Q: The target is bacterial Mini-ribonuclease 3: MEQGLNEFIRKQFALEKQDIRSYSPLTLAFIGDGVFDLIVRTVIVGEGNTKPSMLHGHSAHFVKATAQSKMMECLETLLTEEEESYYRRGRNAKSKTTAKNASVIDYRRATGLETLMGYLYLTGQLERAIELTRKGLEYYGK

The starting design is a 66-residue minibinder: MKEEIKALVEEIKELAKEATKKPMAAKIIVFFARGIADSEEVSEEEKYNELKEILADLQEMVAEQQ

Predicted complex (target, then binder):
Amino acid sequence: MEQGLNEFIRKQFALEKQDIRSYSPLTLAFIGDGVFDLIVRTVIVGEGNTKPSMLHGHSAHFVKATAQSKMMECLETLLTEEEESYYRRGRNAKSKTTAKNASVIDYRRATGLETLMGYLYLTGQLERAIELTRKGLEYYGK
Amino acid sequence: MKEEIKALVEEIKELAKEATKKPMAAKIIVFFARGIADSEEVSEEEKYNELKEILADLQEMVAEQQ
Repeated sequence: MEQGLNEFIRKQFALEKQDIRSYSPLTLAFIGDGVFDLIVRTVIVGEGNTKPSMLHGHSAHFVKATAQSKMMECLETLLTEEEESYYRRGRNAKSKTTAKNASVIDYRRATGLETLMGYLYLTGQLERAIELTRKGLEYYGK
Repeated sequence: MKEEIKALVEEIKELAKEATKKPMAAKIIVFFARGIADSEEVSEEEKYNELKEILADLQEMVAEQQ
């Protein structure tokens, strides 16, 4: 059950498998951003119909980035060596984002998490991505 | 304004437990409320307004349960 959504999409669109090491950290973060949102939104709609503030806006980039950065306080100690490598590559990736204050650290840590999530998704480890997201939400959402 | 923001987050935390059926849904609501409060990219006035909107929605959700 560790290969599902990614594999089915690749088959439906006749996509060739790429070497995971050929993806830049920012490309991995691009798809990992979507993976994180899918997980969170799935839990939210699991309540049924919900109110507008629960559906919009709160996943605005910098609000989400702050929260993602904070949840990494928990997750950093749970990563395997390979997972930590992808997190660090994303955290250290150069970006055209123009944060000019202490939030630069939060943005970099959030990008690292999204890079890791993209790596996990594209390598058939979606269940691990879900597990890490759940643990982080339990840590920062308490 | 910072004390008011902190109070709103605590109020949201307590009300989310009552408004949602699943503990994880409440935690996600708190996750984003804290993200708003802790953001350095959002003005204090904007934080206040967004947190008040979340609180109002939670209050409505609780009212609809009965």

Where do they meet?

A: Binder helix 2 lies across a hydrophobic surface that includes target Phe36, Val40, Leu137 and Tyr140. The flanking loops reach target Glu47 and Phe62, and helix 3 faces target Lys51. All structures and outcomes here are computed predictions, untested by experiment.

Q: Call the best design at any point the parent. What does K22H/R34P do?

A: Binder Lys22 and Arg34 hydrogen-bond through their backbones to target Glu47 and Tyr140, respectively. The mutant scores below the parent and cannot be placed reliably. Proline probably distorts helix 2, though the histidine may contribute.

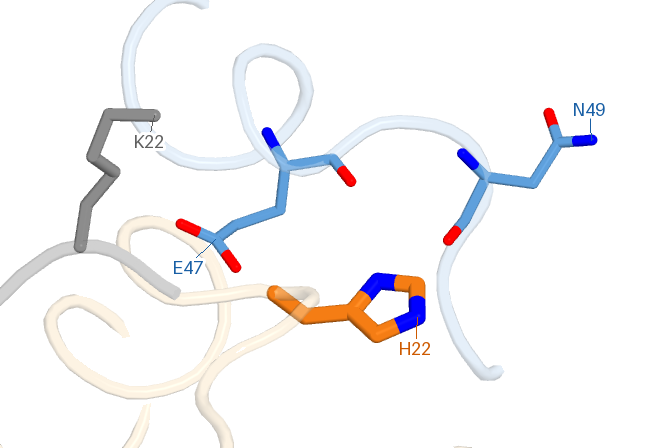
K22H overlaid on the parent's pose near target Glu47 and Asn49, with the old side chain gray, the new one orange and target residues blue. Each close-up shows one of several predicted models, with close polar atoms joined by dashes; the text follows the consensus of the predictions, so the two can differ.

Q: And A25R/S39D/E41P/I54L?

A: Binder Ala25 rests against target Glu47, and Glu41 against target Phe62 and Ser103; Ser39 and Ile54 make only glancing contact. Predicted affinity is far lower, and the binding mode is uncertain. Arginine may crowd the interface, or proline may misshape the loop.

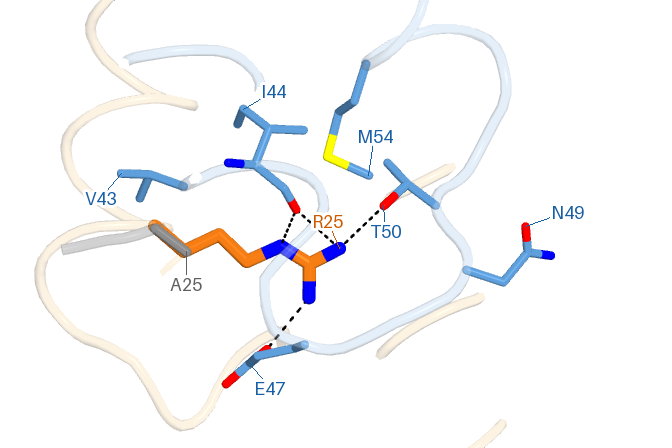
A25R near target Val43, Ile44 and Glu47.

Q: What about G35L/S39N?

A: Binder Gly35 and Ser39 both graze the target around its Thr66. The pair is computed to be unfavorable, with no dependable pose. There may be too little room for leucine where the helices approach each other.

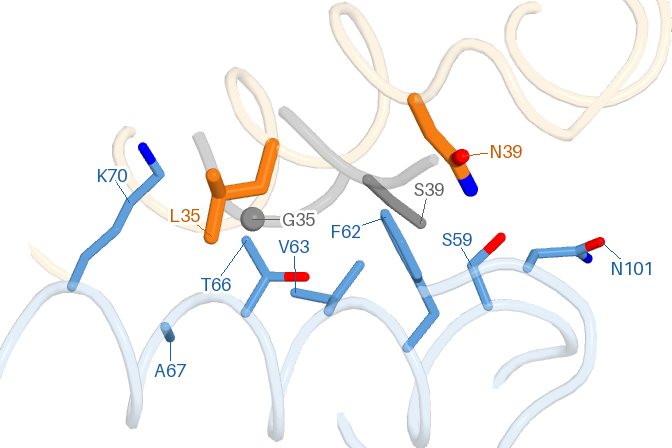
G35L/S39N near target Val63, Thr66 and Ala67.

Q: How does T20V/K27Y fare?

A: Binder Thr20, in a loop, skims target Glu47, while Lys27 in helix 2 lies against target Glu138 and Gly141. This mutant scores above the parent and replaces it. Val20 now packs against target Glu47, and Tyr27 adds target Lys142, although binder Lys13 loses that contact. The ring plausibly covers the end of the target helix better than a flexible lysine, but either substitution could be responsible.

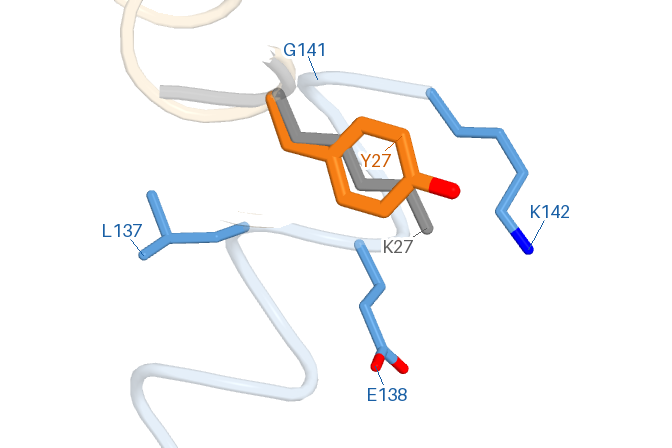
K27Y beside target Glu138, Gly141 and Lys142.

Q: What happens with K22S/A25V/I28A/S39T?

A: Binder Lys22 and Ala25 contact target Glu47, Ile28 sits among target Val40, Val43, Ile44 and Leu137, and Ser39 brushes target Phe62 and Thr66. Predicted affinity is higher, making this the new parent. Ser22 keeps the backbone hydrogen bond, Val25 adds target Val43, and Thr39 hydrogen-bonds to target Thr66. Ala28 gives up most of its packing, but binder Phe32 reaches target Ile44 and the Gly35 backbone bonds to target Tyr140. A smaller residue 28 may let the helix settle differently, though its effect is not isolated.

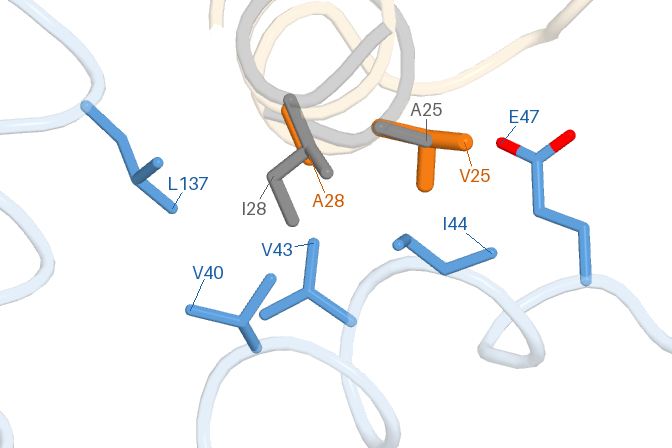
I28A and A25V near target Val43, Ile44, Glu47 and Leu137.

Q: And F31Y/G35L?

A: Binder Phe31 nestles among target Phe36, Ala67, Met71, Leu137 and Tyr140, and Gly35 bonds to that same tyrosine. The change is predicted to destabilize the complex greatly. Tyr31 keeps those neighbours and Leu35 meets target Val63 and Lys64, but binder residues 34, 35 and 38 lose their hydrogen bonds to target Tyr140. Leucine may wedge the helices apart, and burying a hydroxyl could add a penalty.

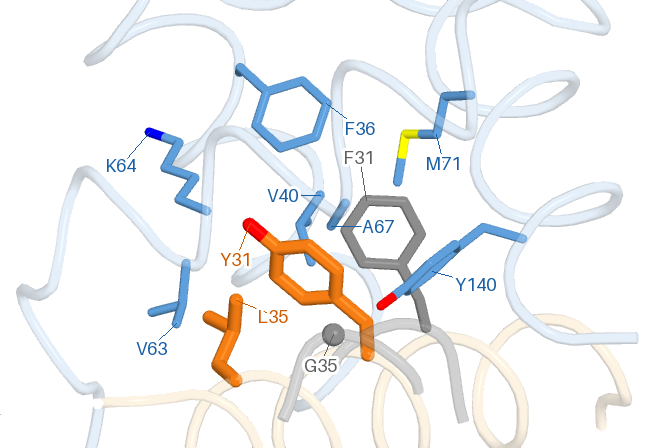
F31Y/G35L among target Phe36, Val63, Met71 and Tyr140.

Q: What of S22Q/Y27F/I29M/E41Q?

A: These binder positions touch target Glu47, the Gly141 region, Met54 and Phe62, respectively. The mutant is expected to be a much weaker binder. It has no trustworthy pose, so contacts cannot explain why.

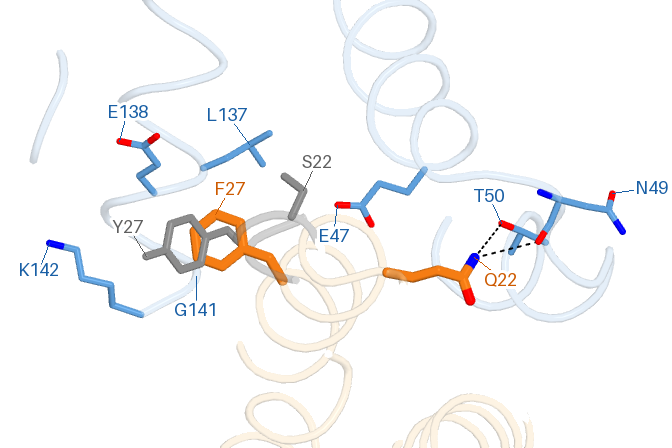
Y27F and S22Q near target Glu47, Glu138 and Lys142.

Q: How about E41A/D57W/E60S/E64R?

A: Binder Glu41 hydrogen-bonds to target Ser103. In helix 3, Asp57 bonds to target Ser53, while Glu60 and Glu64 form salt bridges with target Lys51. Predicted affinity is essentially unchanged, and the parent stays. Those polar links all disappear, and Trp57 lies against target Thr50, Lys51 and Met54. Either the links contribute little, as is common where water competes, or the new packing offsets their loss.

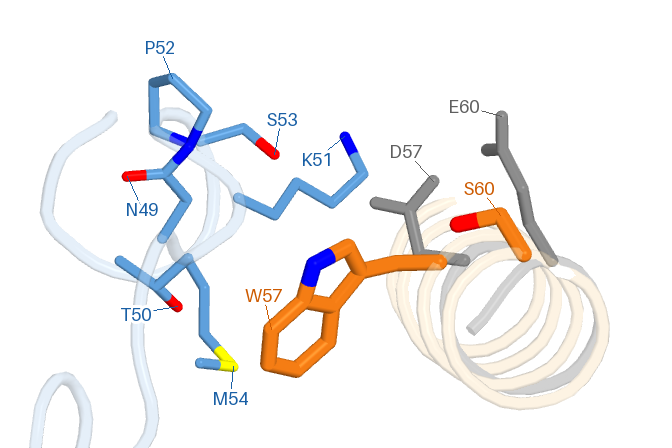
D57W and E60S near target Lys51, Ser53 and Met54.

Q: What does Y27F/D38T do?

A: Binder Tyr27 covers target Glu138, Gly141 and Lys142, and Asp38 hydrogen-bonds to target Tyr140. The mutant scores below the parent. Phe27 keeps the ring's contacts, but binder residues 35 and 38 stop bonding to target Tyr140, a plausible cause.

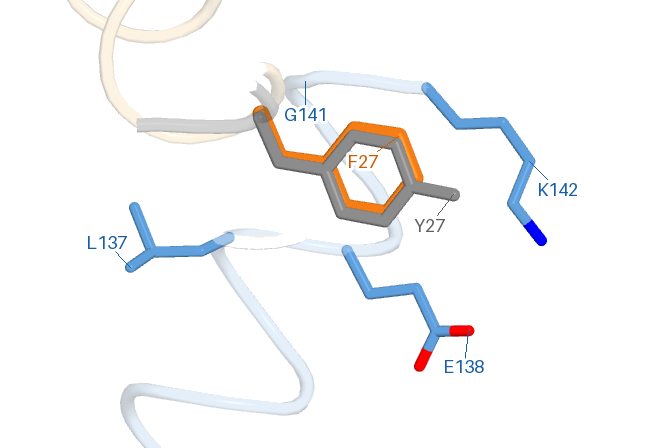
Y27F beside target Glu138, Gly141 and Lys142.

Q: And Y27S/I29L?

A: Binder Tyr27 covers that same patch, and Ile29 touches target Met54. A weaker binder is expected. Leu29 retains its partner, whereas Ser27 reaches only target Gly141, suggesting that the ring's broad surface is missed.

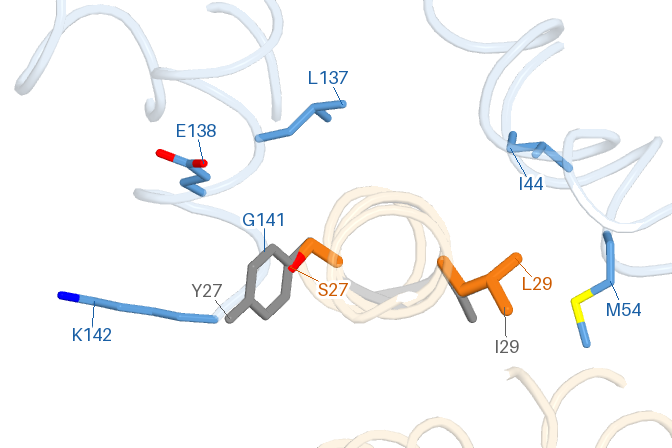
Y27S/I29L near target Met54, Glu138 and Gly141.

Q: What about K21N/F32S/D57L/L58I?

A: Binder Lys21 contacts target Glu47; Phe32 fits against target Val40, Ile44, His58 and Lys64; Asp57 bonds to target Ser53; and Leu58 meets target Met54. Together the substitutions are computed to be strongly unfavorable. Asn21 preserves its contacts and Leu57 packs without hydrogen bonds, while Ser32 and Ile58 hardly reach the target. The space vacated by the phenyl ring is a likely cost, though not an isolated one.

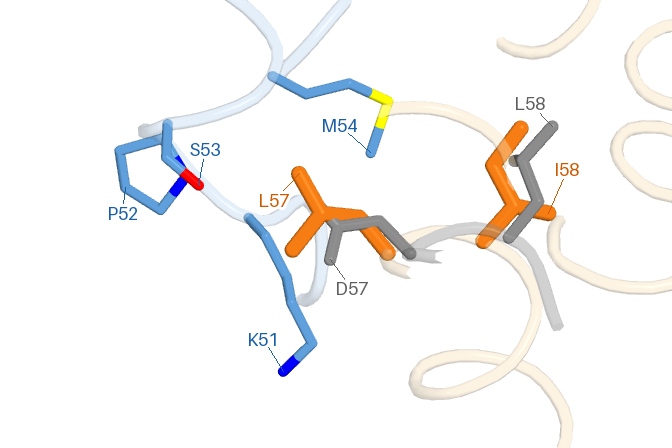
D57L and L58I near target Lys51, Ser53 and Met54.

Q: How does S22E/A28F/R34E/I54M fare?

A: Binder Ser22 bonds to target Glu47, Ala28 sits lightly over target Val43, Ile44 and Leu137, Arg34 lies on target Tyr140, and Ile54 touches target Met54. The mutant scores far below the parent, with no clear placement. Phenylalanine may overfill position 28, and target Glu47 may repel binder Glu22.

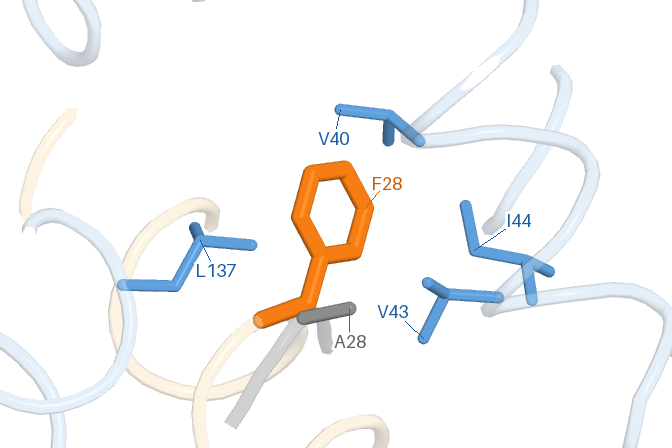
A28F near target Val40, Val43, Ile44 and Leu137.

Q: And F31R/R34K?

A: Binder Phe31 occupies the hydrophobic pocket, and both it and Arg34 touch target Tyr140. Predicted affinity is much lower, and no reliable pose emerges. Putting a charge among nonpolar side chains is probably the larger problem.

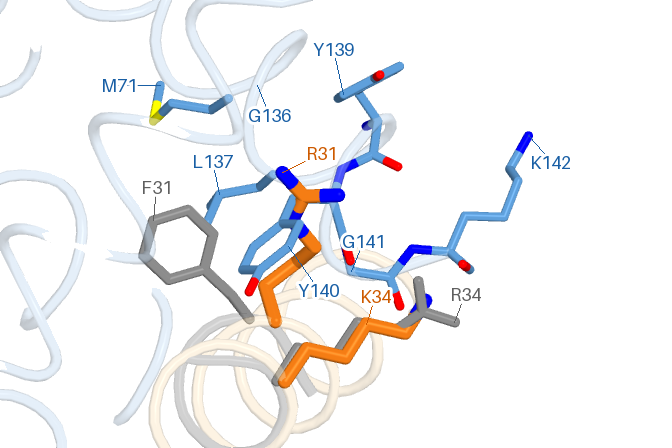
F31R/R34K overlaid on the parent's pose near target Met71, Leu137 and Tyr140.

Q: What happens with R34F/E41K?

A: Binder Arg34 hydrogen-bonds to target Tyr140, and Glu41 to target Ser103. This pair is predicted to destabilize the complex. Both new residues still pack against the target, but those bonds vanish, as does the one from binder Gly35. Since E41A also loses its bond in a mutant with no net cost, the disturbance around target Tyr140 seems the likelier cause.

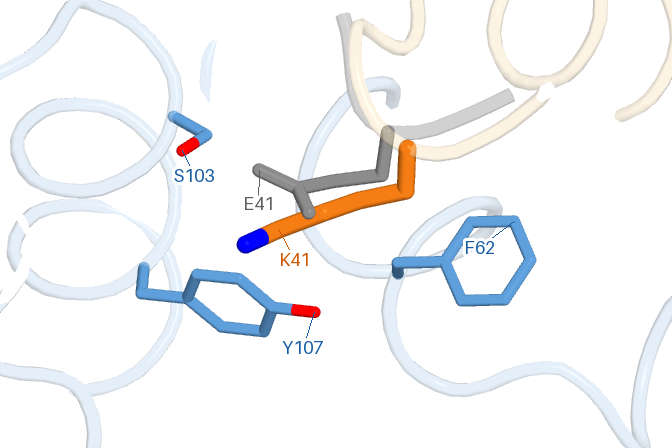
E41K near target Phe62, Ser103 and Tyr107.

Q: What of I36L/E53K?

A: Binder Ile36 in helix 2 touches target Val63, and Glu53 in helix 3 only skims target Ser53. The mutant is expected to be a stronger binder and becomes the parent. Leu36 and Lys53 keep the same partners, so the contacts do not explain the gain. Leucine's greater preference for helices might contribute.

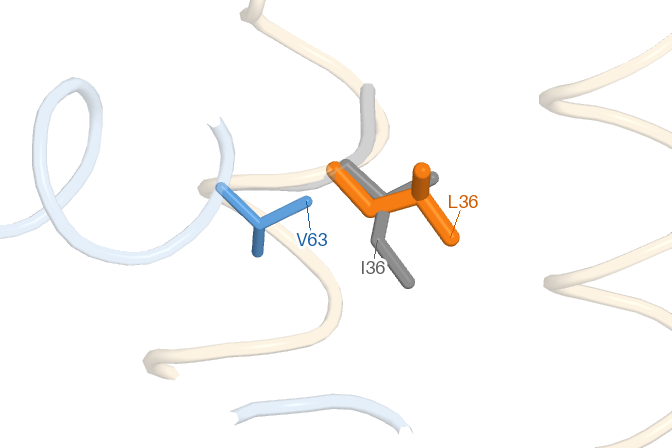
I36L beside target Val63.

Q: How about V25M/Y27V/V30T/T39F?

A: Binder Val25 contacts target Val43 and Glu47, Tyr27 and Val30 share target Gly141, and Thr39 bonds to target Thr66. The combination is computed to be highly unfavorable, leaving the pose unresolved. Losing the ring at 27 while adding bulk at 25 and 39 may spoil the fit.

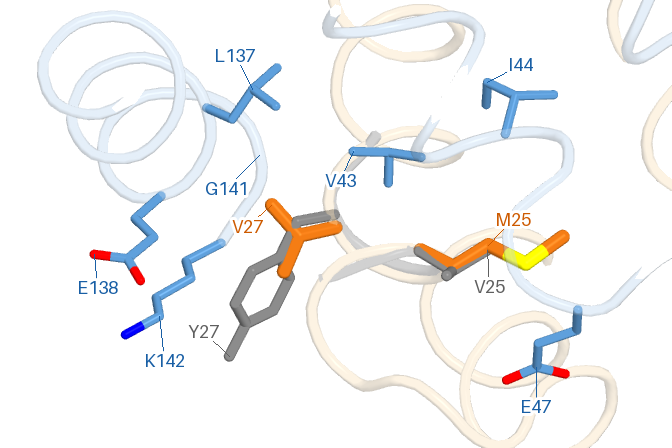
Y27V and V25M near target Val43, Glu47 and Gly141.

Q: And Y27F/D38E?

A: Binder Tyr27 now spans target Leu137, Glu138, Gly141 and Lys142, and Asp38 bonds to target Tyr140. Predicted affinity is lower. Glu38 keeps that bond, while Phe27 loses target Leu137. Every mutant containing Y27F falls behind, hinting that the hydroxyl matters, but the substitution never appears alone.

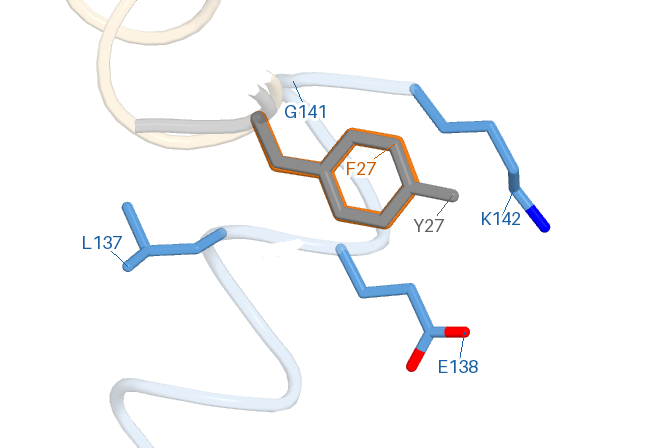
Y27F near target Leu137, Glu138, Gly141 and Lys142.

Q: What does T39F/E64D do?

A: Binder Thr39 hydrogen-bonds to target Thr66, and Glu64 pairs with target Lys51. This mutant scores far below the parent. Asp64 keeps the salt bridge, but Phe39 leaves target Thr66 for Phe62, which binder Glu41 no longer touches. The bulky ring probably disrupts the loop's fit.

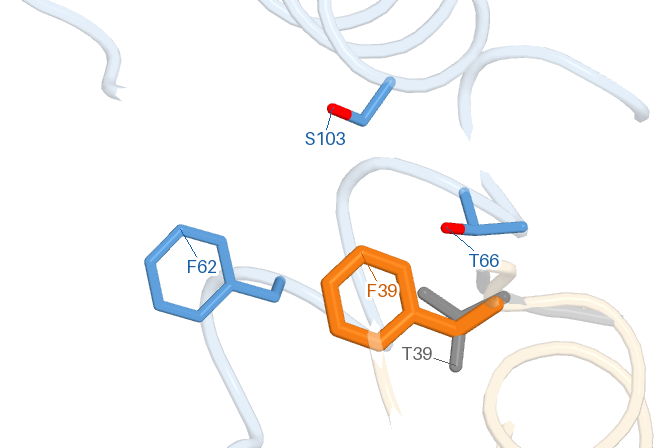
T39F near target Phe62, Thr66 and Ser103.

Q: Which design is best overall?

A: The one carrying T20V/K22S/A25V/K27Y/I28A/I36L/S39T/E53K, whose predicted affinity is far higher than the starting design's, with a confidently modelled interface: MKEEIKALVEEIKELAKEAVKSPMVAYAIVFFARGLADTEEVSEEEKYNELKKILADLQEMVAEQQ

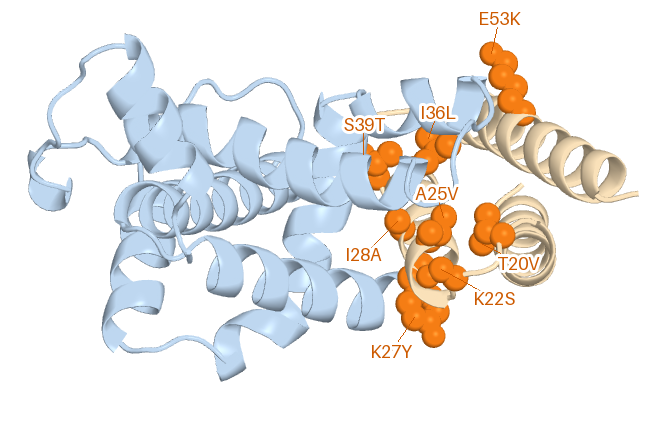
The final complex, with the target pale blue, the binder pale orange and side chains that differ from the start as orange spheres.

Q: What does this target want from a binder?

A: The predictions favor an interface carried by binder helix 2, although grouped substitutions make each preference an inference. Phe31 and Phe32 fill the hydrophobic centre, Tyr27 covers the patch around target Gly141, and Val25 and Leu36 add modest nonpolar packing. Small residues suit positions 28 and 35. Binder Arg34, Gly35 and Asp38 hydrogen-bond to target Tyr140, Thr39 to target Thr66, and the backbone at 21 and 22 to target Glu47. The helix 3 salt bridges to target Lys51 appear more replaceable.

The predictions disfavor a charge at binder position 31, serine at 27 or 32, proline at 34 or 41, leucine at 35, and phenylalanine at 28 or 39, along with changes that break the hydrogen bonds to target Tyr140.